# Shaping a nanobody against ribosomal protein S10

A phenylalanine on a strand, set between a leucine and an isoleucine, is the most distinctive residue of this site on ribosomal protein S10 from an unclassified Nitzschia. A tyrosine lies on another strand, and a stretch rich in serine and lysine leads from a helix into a loop. The binder is a nanobody of 120 residues.

Target sequence: MEEIIVNRVRVRIESYNHRSLNFAQKYIINTLKISSKILFINLISLPMTKKIYCVLRSPHVDKDSREHFEIRTHKRILDIYYNSKFNIVNFFDFINLNLSPEIFFRVIAI

Starting nanobody: QVQLQESGGGLVQPGGSLRLSCAASGSIDVVMLMGWYRQAPGKQREQVATINAWGHTDYADSVKGRFTISRDNAKNTVYLQMNSLKPEDTAVYYCNAIFLDRSDPVDESWGQGTQVTVSS

Co-folded model of the target and the binder:
């Protein structure tokens, strides 16, 4: 009896740049959709995190010259359901070579 | 749970055509893959054609160019158009669906099968 074995993997992508993250998300999804062995992709947008930094403009300047900077981290999760015959490792190797350096890419579950 | 209702089998002469239908009903969140398998007497069940959620198809080599699978997502129904039928296509044809159920992440359902007979 022939049976299709379905595997799932979770991928997390993050970036400080919202546009770069959107582009990377679309690139990954569209590249996966080329293969008939990809069954489903579930996209989850995680809450943005924000860090605020207070710095002085000069070492001897008073408190009235302080500046505030904020760093925002945008986050997405992709749950990929695929036929076990699909070589997911080769796909991730390919993607790592082609993603912008602004994208933090991790595989969470195999 | 999820039930698959097959129809369209029968007796046909070589070179003829048949169209199989399979409708999925029940508690379904997402149908990830639907397809057709067949089993001839004394042989193992083999994949004939599958279609994924985006419409990408995969065919057995023995049926390429003769069979066409299609899908109506609104009805959760898959069709198999079988043209240029040959005696070696004689088998019981089974519908299969792989889907997300509300209770489980991944589940699978099979139809009861429909007989296709190709003979003179």
């Amino acid at each position: 009896m022939e049976e299709i074995i379905v595997n799932r993997v979770r991928v997390r992508i993050e970036s400080y740049n919202h546009r770069s993250l959107n582009f990377a998300q679309k690139y990954i999804i569209n590249t996966l959709k080329i293969s008939s062995k990809i069954l489903f992709i579930n996209l989850i947008s995680l809450p943005m995190t924000k860090k605020i930094y207070c710095v002085l403009r000069s070492p001897h300047v008073d408190k009235d010259s302080r500046e505030h900077f904020e760093i925002r981290t945008h986050k997405r999760i992709l749950d990929i359901y695929y036929n076990s015959k699909f070589n997911i490792v080769n796909f991730f190797d390919f993607i790592n070579l082609n993603l912008s350096p602004e994208i933090f890419f991790r595989v969470i579950a195999i | 749970q999820v039930q698959l209702q097959e129809s369209g089998g029968g007796l046909v002469q070589p070179g003829g055509s048949l169209r199989l239908s399979c409708a999925a009903s029940g508690s379904i969140d997402v149908v990830m893959l639907m397809g057709w398998y067949r089993q001839a007497p004394g042989k193992q069940r083999e994949q004939v054609a599958t279609i994924n959620a985006w419409g990408h198809t995969d065919y057995a080599d023995s049926v390429k160019g003769r069979f066409t699978i299609s899908r109506d997502n609104a009805k959760n129904t898959v069709y198999l158009q079988m043209n240029s039928l040959k005696p070696e296509d004689t088998a019981v044809y089974y519908c299969n669906a792989i889907f997300l159920d509300r209770s489980d992440p991944v589940d699978e359902s099979w139809g009861q099968g429909t007989q296709v007979t190709v003979s003179s």

All structures and binding effects described here are computed, and none is an experimental result. Residues are numbered sequentially along each chain, without an antibody numbering scheme. Every replacement is in the nanobody, and each mutant is built on and compared with the best design so far, called the reference.

## 1. W54Y

Problem: What happens when tyrosine replaces tryptophan in CDR2?

Solution: Predicted affinity increases. W54 rests against the target's K33, L39, F40 and I41. Tyrosine keeps K33 and F40, gives up L39 and forms a hydrogen bond to the I41 backbone. A ring that both packs and offers a hydroxyl probably suits this strand. W54Y enters the reference.

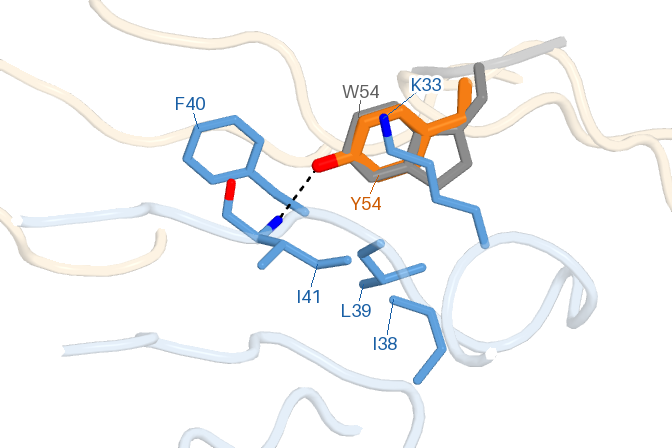
W54Y is shown with target K33, L39, F40 and I41, with the old side chain gray, the new one orange and target residues blue. The close-ups each come from a single predicted structure, whose polar contacts are dashed; the text follows the consensus of the predictions, so the two can differ.

## 2. Y54V

Problem: Can a small, branched side chain serve at the same position?

Solution: Predicted affinity decreases sharply, and the mutant cannot be placed reliably on the target. Valine is probably too short to span the target's K33 and F40, and it has no hydroxyl for the I41 backbone. Y54 stays.

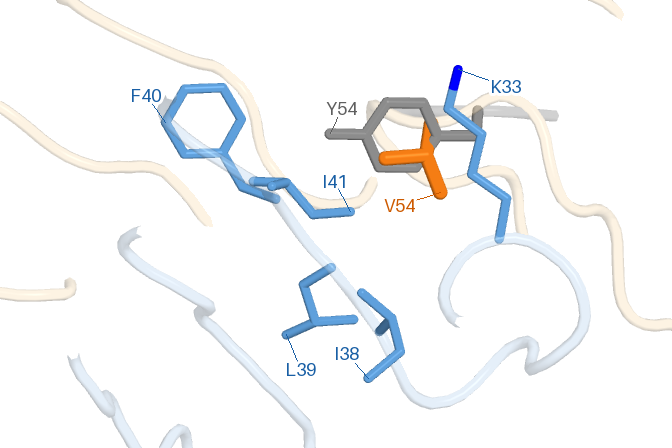
Y54V is shown beside target K33, F40 and I41.

## 3. V31I

Problem: What does an extra carbon do at this CDR1 position?

Solution: Predicted affinity is essentially unchanged. Neither valine nor isoleucine touches the target consistently, so the added bulk seems to have nothing to meet. The reference keeps V31.

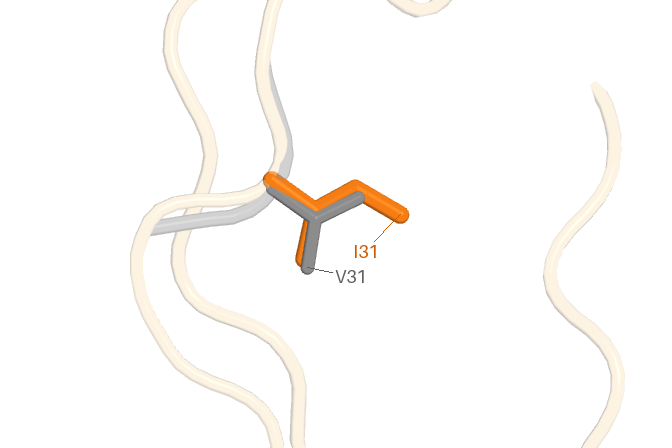
V31I is shown with no target residue near enough to draw.

## 4. L33D/H56L

Problem: How does an acid in CDR1 combine with a leucine in CDR2?

Solution: The pair brings a large decrease in predicted affinity and leaves the binding arrangement uncertain. In the reference, L33 lies against the target's I4 and L39, while H56 touches target K33 and S36 and hydrogen-bonds to the K33 backbone. Aspartate would put charge among hydrocarbons, and a leucine side chain cannot hydrogen-bond. Either could be responsible, and both are dropped.

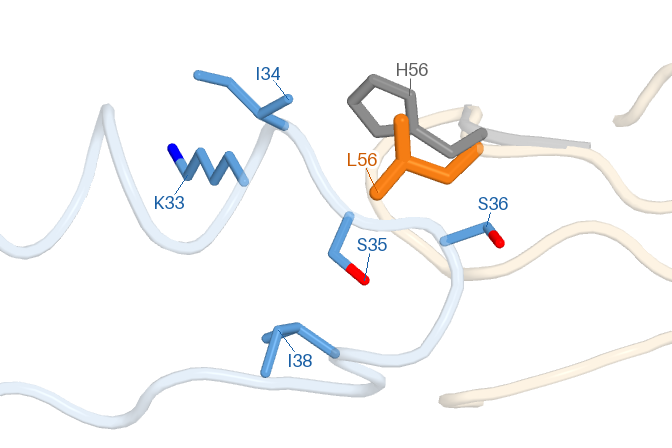
H56L, overlaid on the earlier design's pose, is shown with target K33, I34, S35 and S36.

## 5. L33Y

Problem: How does an aromatic ring fare in place of this CDR1 leucine?

Solution: Predicted affinity decreases, with no dependable pose. Leucine fits against the target's I4 and L39, where tyrosine may be too long and rigid. L33 remains.

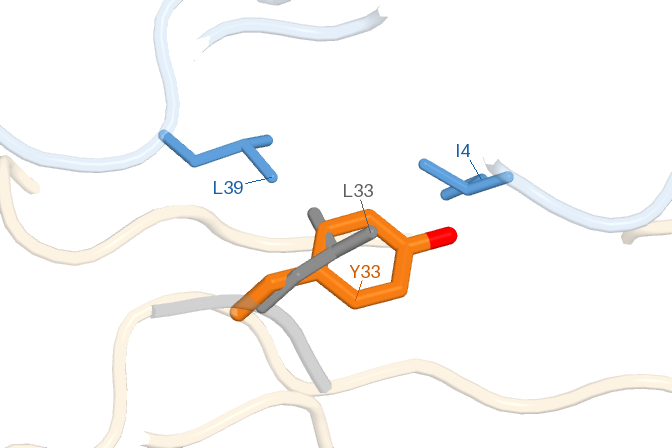
L33Y is shown near target I4 and L39.

## 6. V106P

Problem: What follows from putting proline at this point in CDR3?

Solution: Little changes in predicted affinity. Proline meets the target's V6 and Y81 just as valine does, suggesting that either compact nonpolar residue can cover this spot. V106 is retained.

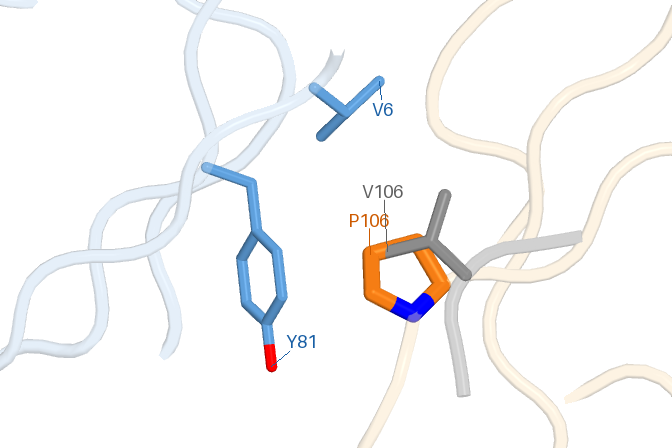
V106P is shown with target V6 and Y81.

## 7. Y54N

Problem: Can an amide stand in for the CDR2 tyrosine?

Solution: Predicted affinity decreases, and the mutant's placement is unresolved. Asparagine can form hydrogen bonds, but it probably lacks the reach for the target's I41 backbone and the broad face for K33 and F40. The reference is unchanged.

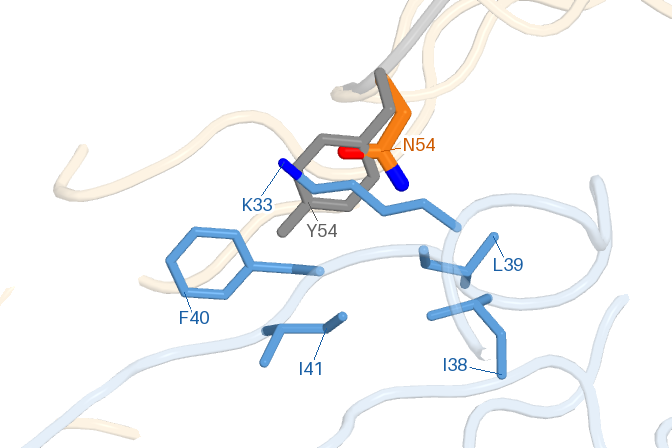
Y54N is shown alongside target K33, F40 and I41.

## 8. Y54M

Problem: What about a long, flexible, nonpolar side chain there?

Solution: Methionine gives a decrease in predicted affinity, again without a trustworthy pose. It has neither a flat ring for the target's K33 and F40 nor a hydroxyl for I41, so hydrophobic length alone seems insufficient. Y54 is kept.

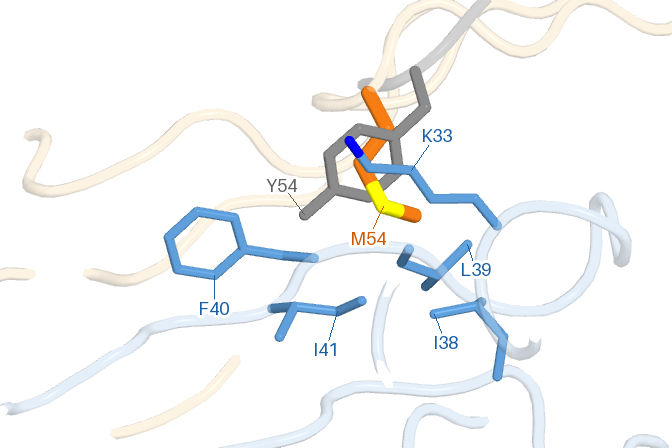
Y54M is shown next to target K33, F40 and I41.

## 9. I98P/D104G

Problem: What do proline and glycine do together in CDR3?

Solution: Predicted affinity decreases greatly, and no clear binding arrangement emerges. In the reference, I98 covers the target's I4 and V6, whereas D104 has no regular partner. Proline restricts the backbone and glycine loosens it, so either might reshape the loop. Their effects cannot be separated, and neither is carried forward.

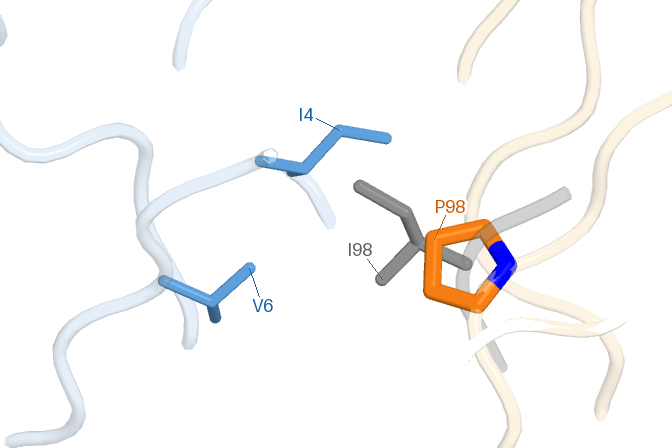
I98P is shown with target I4 and V6.

## 10. L100Y

Problem: What is the effect of exchanging the CDR3 leucine for tyrosine?

Solution: Predicted affinity stays about level. Tyrosine preserves leucine's packing against the target's F40 and Y81 and adds a hydrogen bond to N42, while the nanobody's P105 comes to touch Y81. The contacts do not explain why these additions bring no gain. L100 stays.

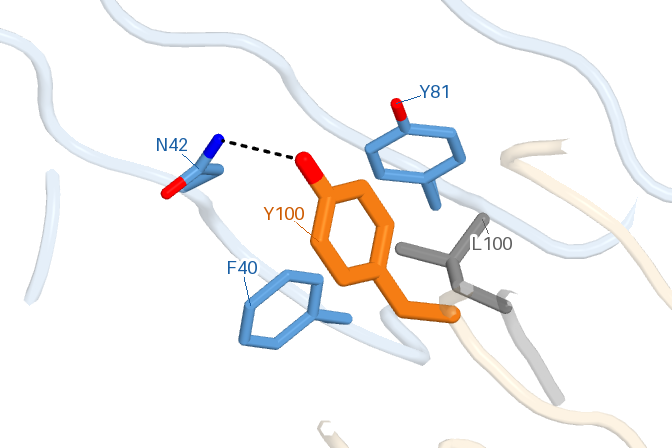
L100Y is shown among target F40, N42 and Y81.

## 11. M32Y

Problem: How does tyrosine compare with methionine in CDR1?

Solution: A steep decrease in predicted affinity follows, and the pose becomes unreliable. M32 nestles among the target's L39, F40 and Y81. A flexible chain can adapt to that space, whereas a rigid ring probably crowds it. The replacement is discarded.

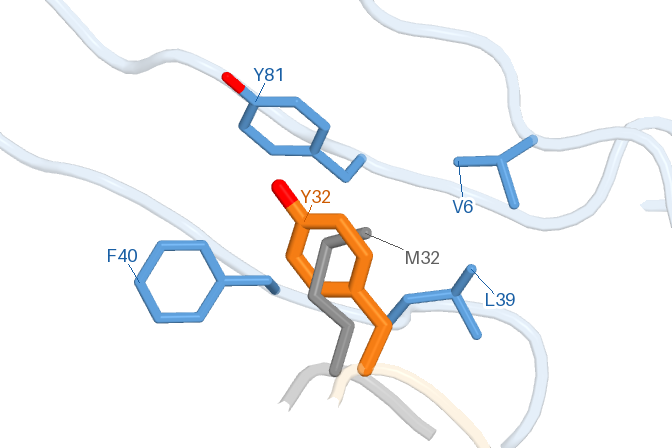
M32Y is shown with target V6, L39, F40 and Y81.

## 12. M32L

Problem: And how does leucine compare at that position?

Solution: Predicted affinity holds roughly steady. Leucine loses methionine's contact with target L39 but retains F40 and Y81. Together with the tyrosine result, this suggests room for a medium-sized nonpolar side chain. The reference keeps M32.

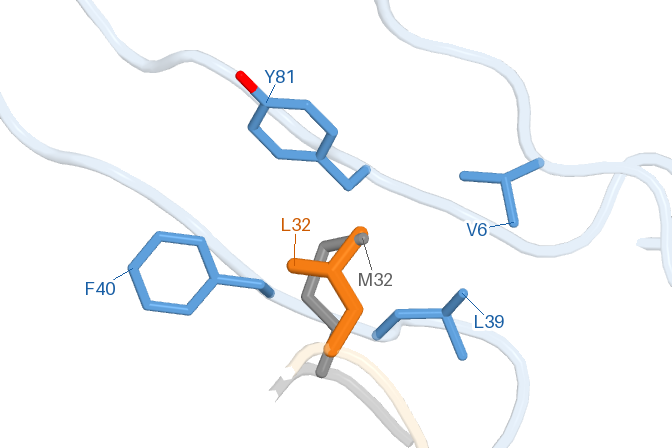
M32L is shown beside target V6, L39, F40 and Y81.

## 13. Y54E

Problem: What happens when an acid takes the place of the CDR2 tyrosine?

Solution: Predicted affinity decreases markedly, with no convincing placement. Although the target's K33 could in principle attract glutamate, the ring that lies against K33 and F40 is gone. A carboxylate also cannot donate a hydrogen bond as a hydroxyl does, and it may be costly to bury here. Y54 remains.

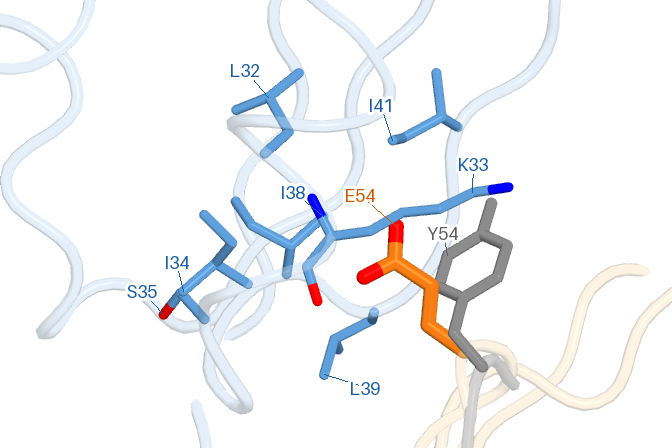
Y54E, laid onto the earlier design's pose, is shown with target K33, I34, L39 and I41.

## 14. H56N

Problem: What does asparagine do in place of the CDR2 histidine?

Solution: Predicted affinity increases. Asparagine keeps the hydrogen bond to the target's K33 backbone and the contact with S36, while shedding histidine's packing against K33. A smaller polar group may fit more comfortably where the helix ends. H56N joins the reference.

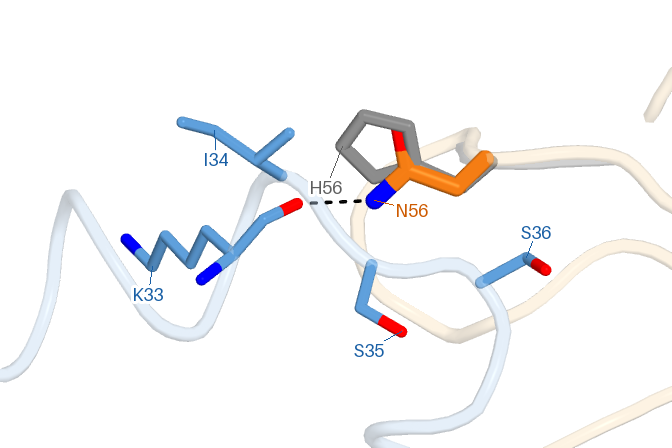
H56N is shown with target K33, I34, S35 and S36.

## 15. A53I

Problem: What comes of enlarging the CDR2 alanine to isoleucine?

Solution: The result is an increase in predicted affinity. Alanine only grazes the target's L39, whereas isoleucine reaches F40, plausibly covering more nonpolar surface. A salt bridge also appears between the nanobody's D104 and the target's R8, so the benefit may be partly indirect. A53I is carried forward.

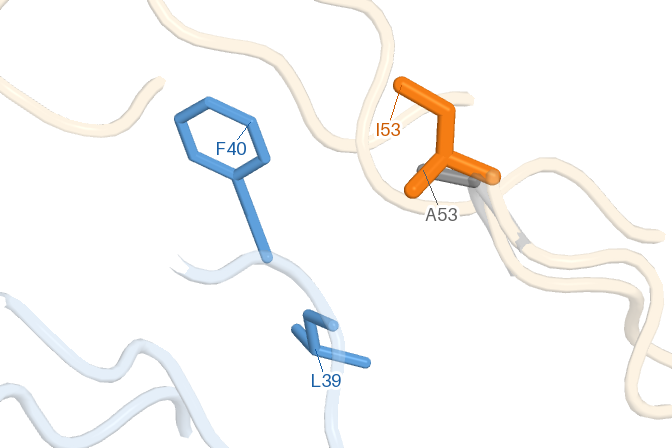
A53I is shown near target L39 and F40.

## 16. Y54V

Problem: How does valine fare here with I53 and N56 now in place?

Solution: Once more, predicted affinity decreases sharply and the pose is uncertain. The altered neighbours apparently cannot make up for tyrosine's packing against target K33 and F40 and its bond to the I41 backbone. Y54 stays.

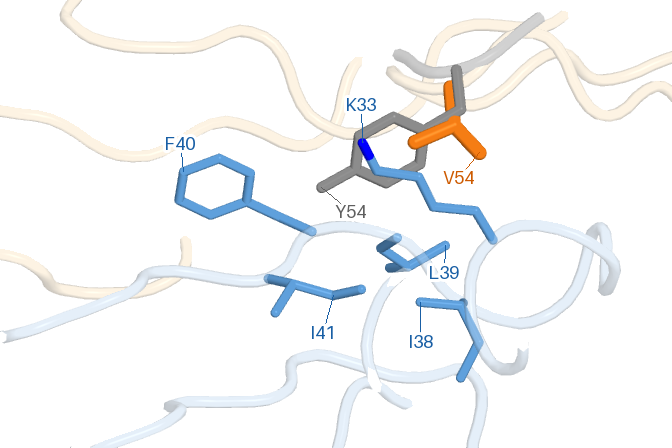
Y54V, superimposed on the earlier design's pose, is shown with target K33, F40 and I41.

## 17. D29R/D58E

Problem: What do a charge reversal in CDR1 and a longer acid in CDR2 do together?

Solution: Predicted affinity increases. D58 only brushes the target's S36, but glutamate packs against it, hydrogen-bonds to it and forms a salt bridge with K37. The nanobody's N56 also gains a bond to the target's S35 backbone. R29 lightly touches target F40 and N42, where D29 has no lasting contact. Glutamate's extra reach is a plausible cause, but neither replacement is tested alone. Both enter the reference.

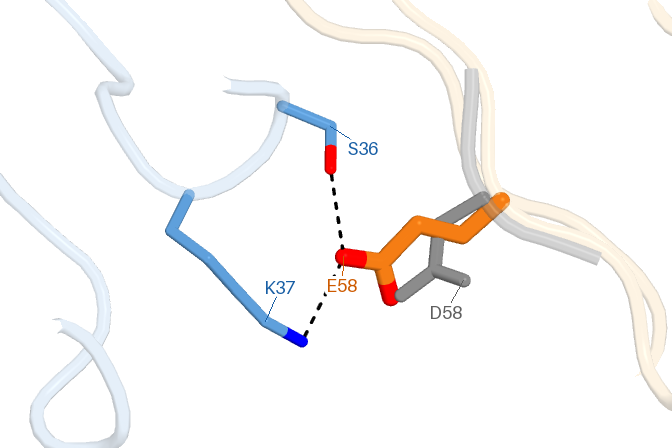
D58E is shown with target S36 and K37.

## 18. N56F/E58L

Problem: What happens when these two polar CDR2 residues become hydrophobic?

Solution: Predicted affinity decreases greatly. F56 lies against the target's I34 and S36 but loses asparagine's bonds to the K33 and S35 backbone. L58 scarcely reaches target S36 and lacks both the hydrogen bond and the K37 salt bridge. The nanobody's I53 regains contact with target F40, yet packing seems a poor substitute for the polar links. The loss belongs to the pair, and both are dropped.

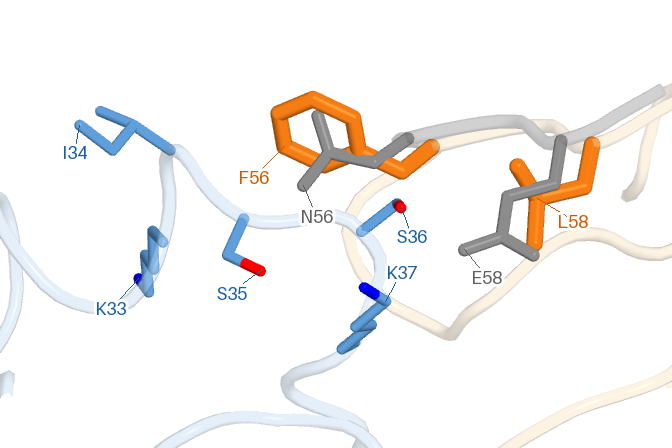
N56F/E58L is shown with target K33, I34, S35, S36 and K37.

## 19. L33V

Problem: What does shortening the CDR1 leucine to valine do?

Solution: Predicted affinity is about the same. Leucine touches the target's L39 in this reference, and valine touches both I4 and L39. Either modest aliphatic side chain appears to fit, and L33 is retained.

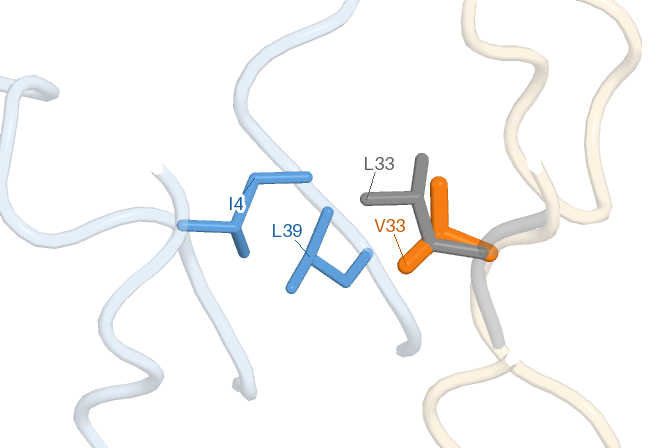
L33V is shown beside target I4 and L39.

## The resulting design

The best design overall carries D29R/A53I/W54Y/H56N/D58E. Its predicted affinity is far higher than that of the starting nanobody, and its interface is modelled with moderate confidence.

Final nanobody: QVQLQESGGGLVQPGGSLRLSCAASGSIRVVMLMGWYRQAPGKQREQVATINIYGNTEYADSVKGRFTISRDNAKNTVYLQMNSLKPEDTAVYYCNAIFLDRSDPVDESWGQGTQVTVSS

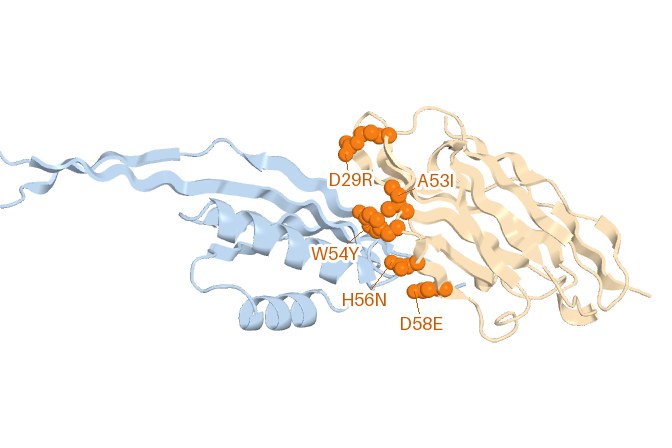
The whole final complex is shown with the target pale blue, the binder pale orange and the side chains that differ from the start as orange spheres.

## What this target wants

The predictions favor nonpolar cover over the target's strands and nearby I4. The nanobody's V30, M32, L33 and L100 cover target L39, F40 and Y81, while I98 and V106 cover I4, V6 and Y81. Modest aliphatic residues suit binder positions 32 and 33, where tyrosine is disfavored. Isoleucine is preferred to alanine at 53, although neither its contact with target F40 nor the accompanying salt bridge to R8 persists in the final model.

At binder position 54, the predictions favor tyrosine, whose ring meets target K33 and F40 while it hydrogen-bonds to the I41 backbone. Tryptophan is less favorable, and valine, asparagine, methionine and glutamate are best avoided.

Along the target's K33 to I38 stretch, the predictions favor polar partners: the nanobody's N52 and N56 for the backbone, and E58, introduced together with R29, for S36 and K37. They weigh against making positions 56 and 58 both hydrophobic, and against the L33D/H56L and I98P/D104G combinations.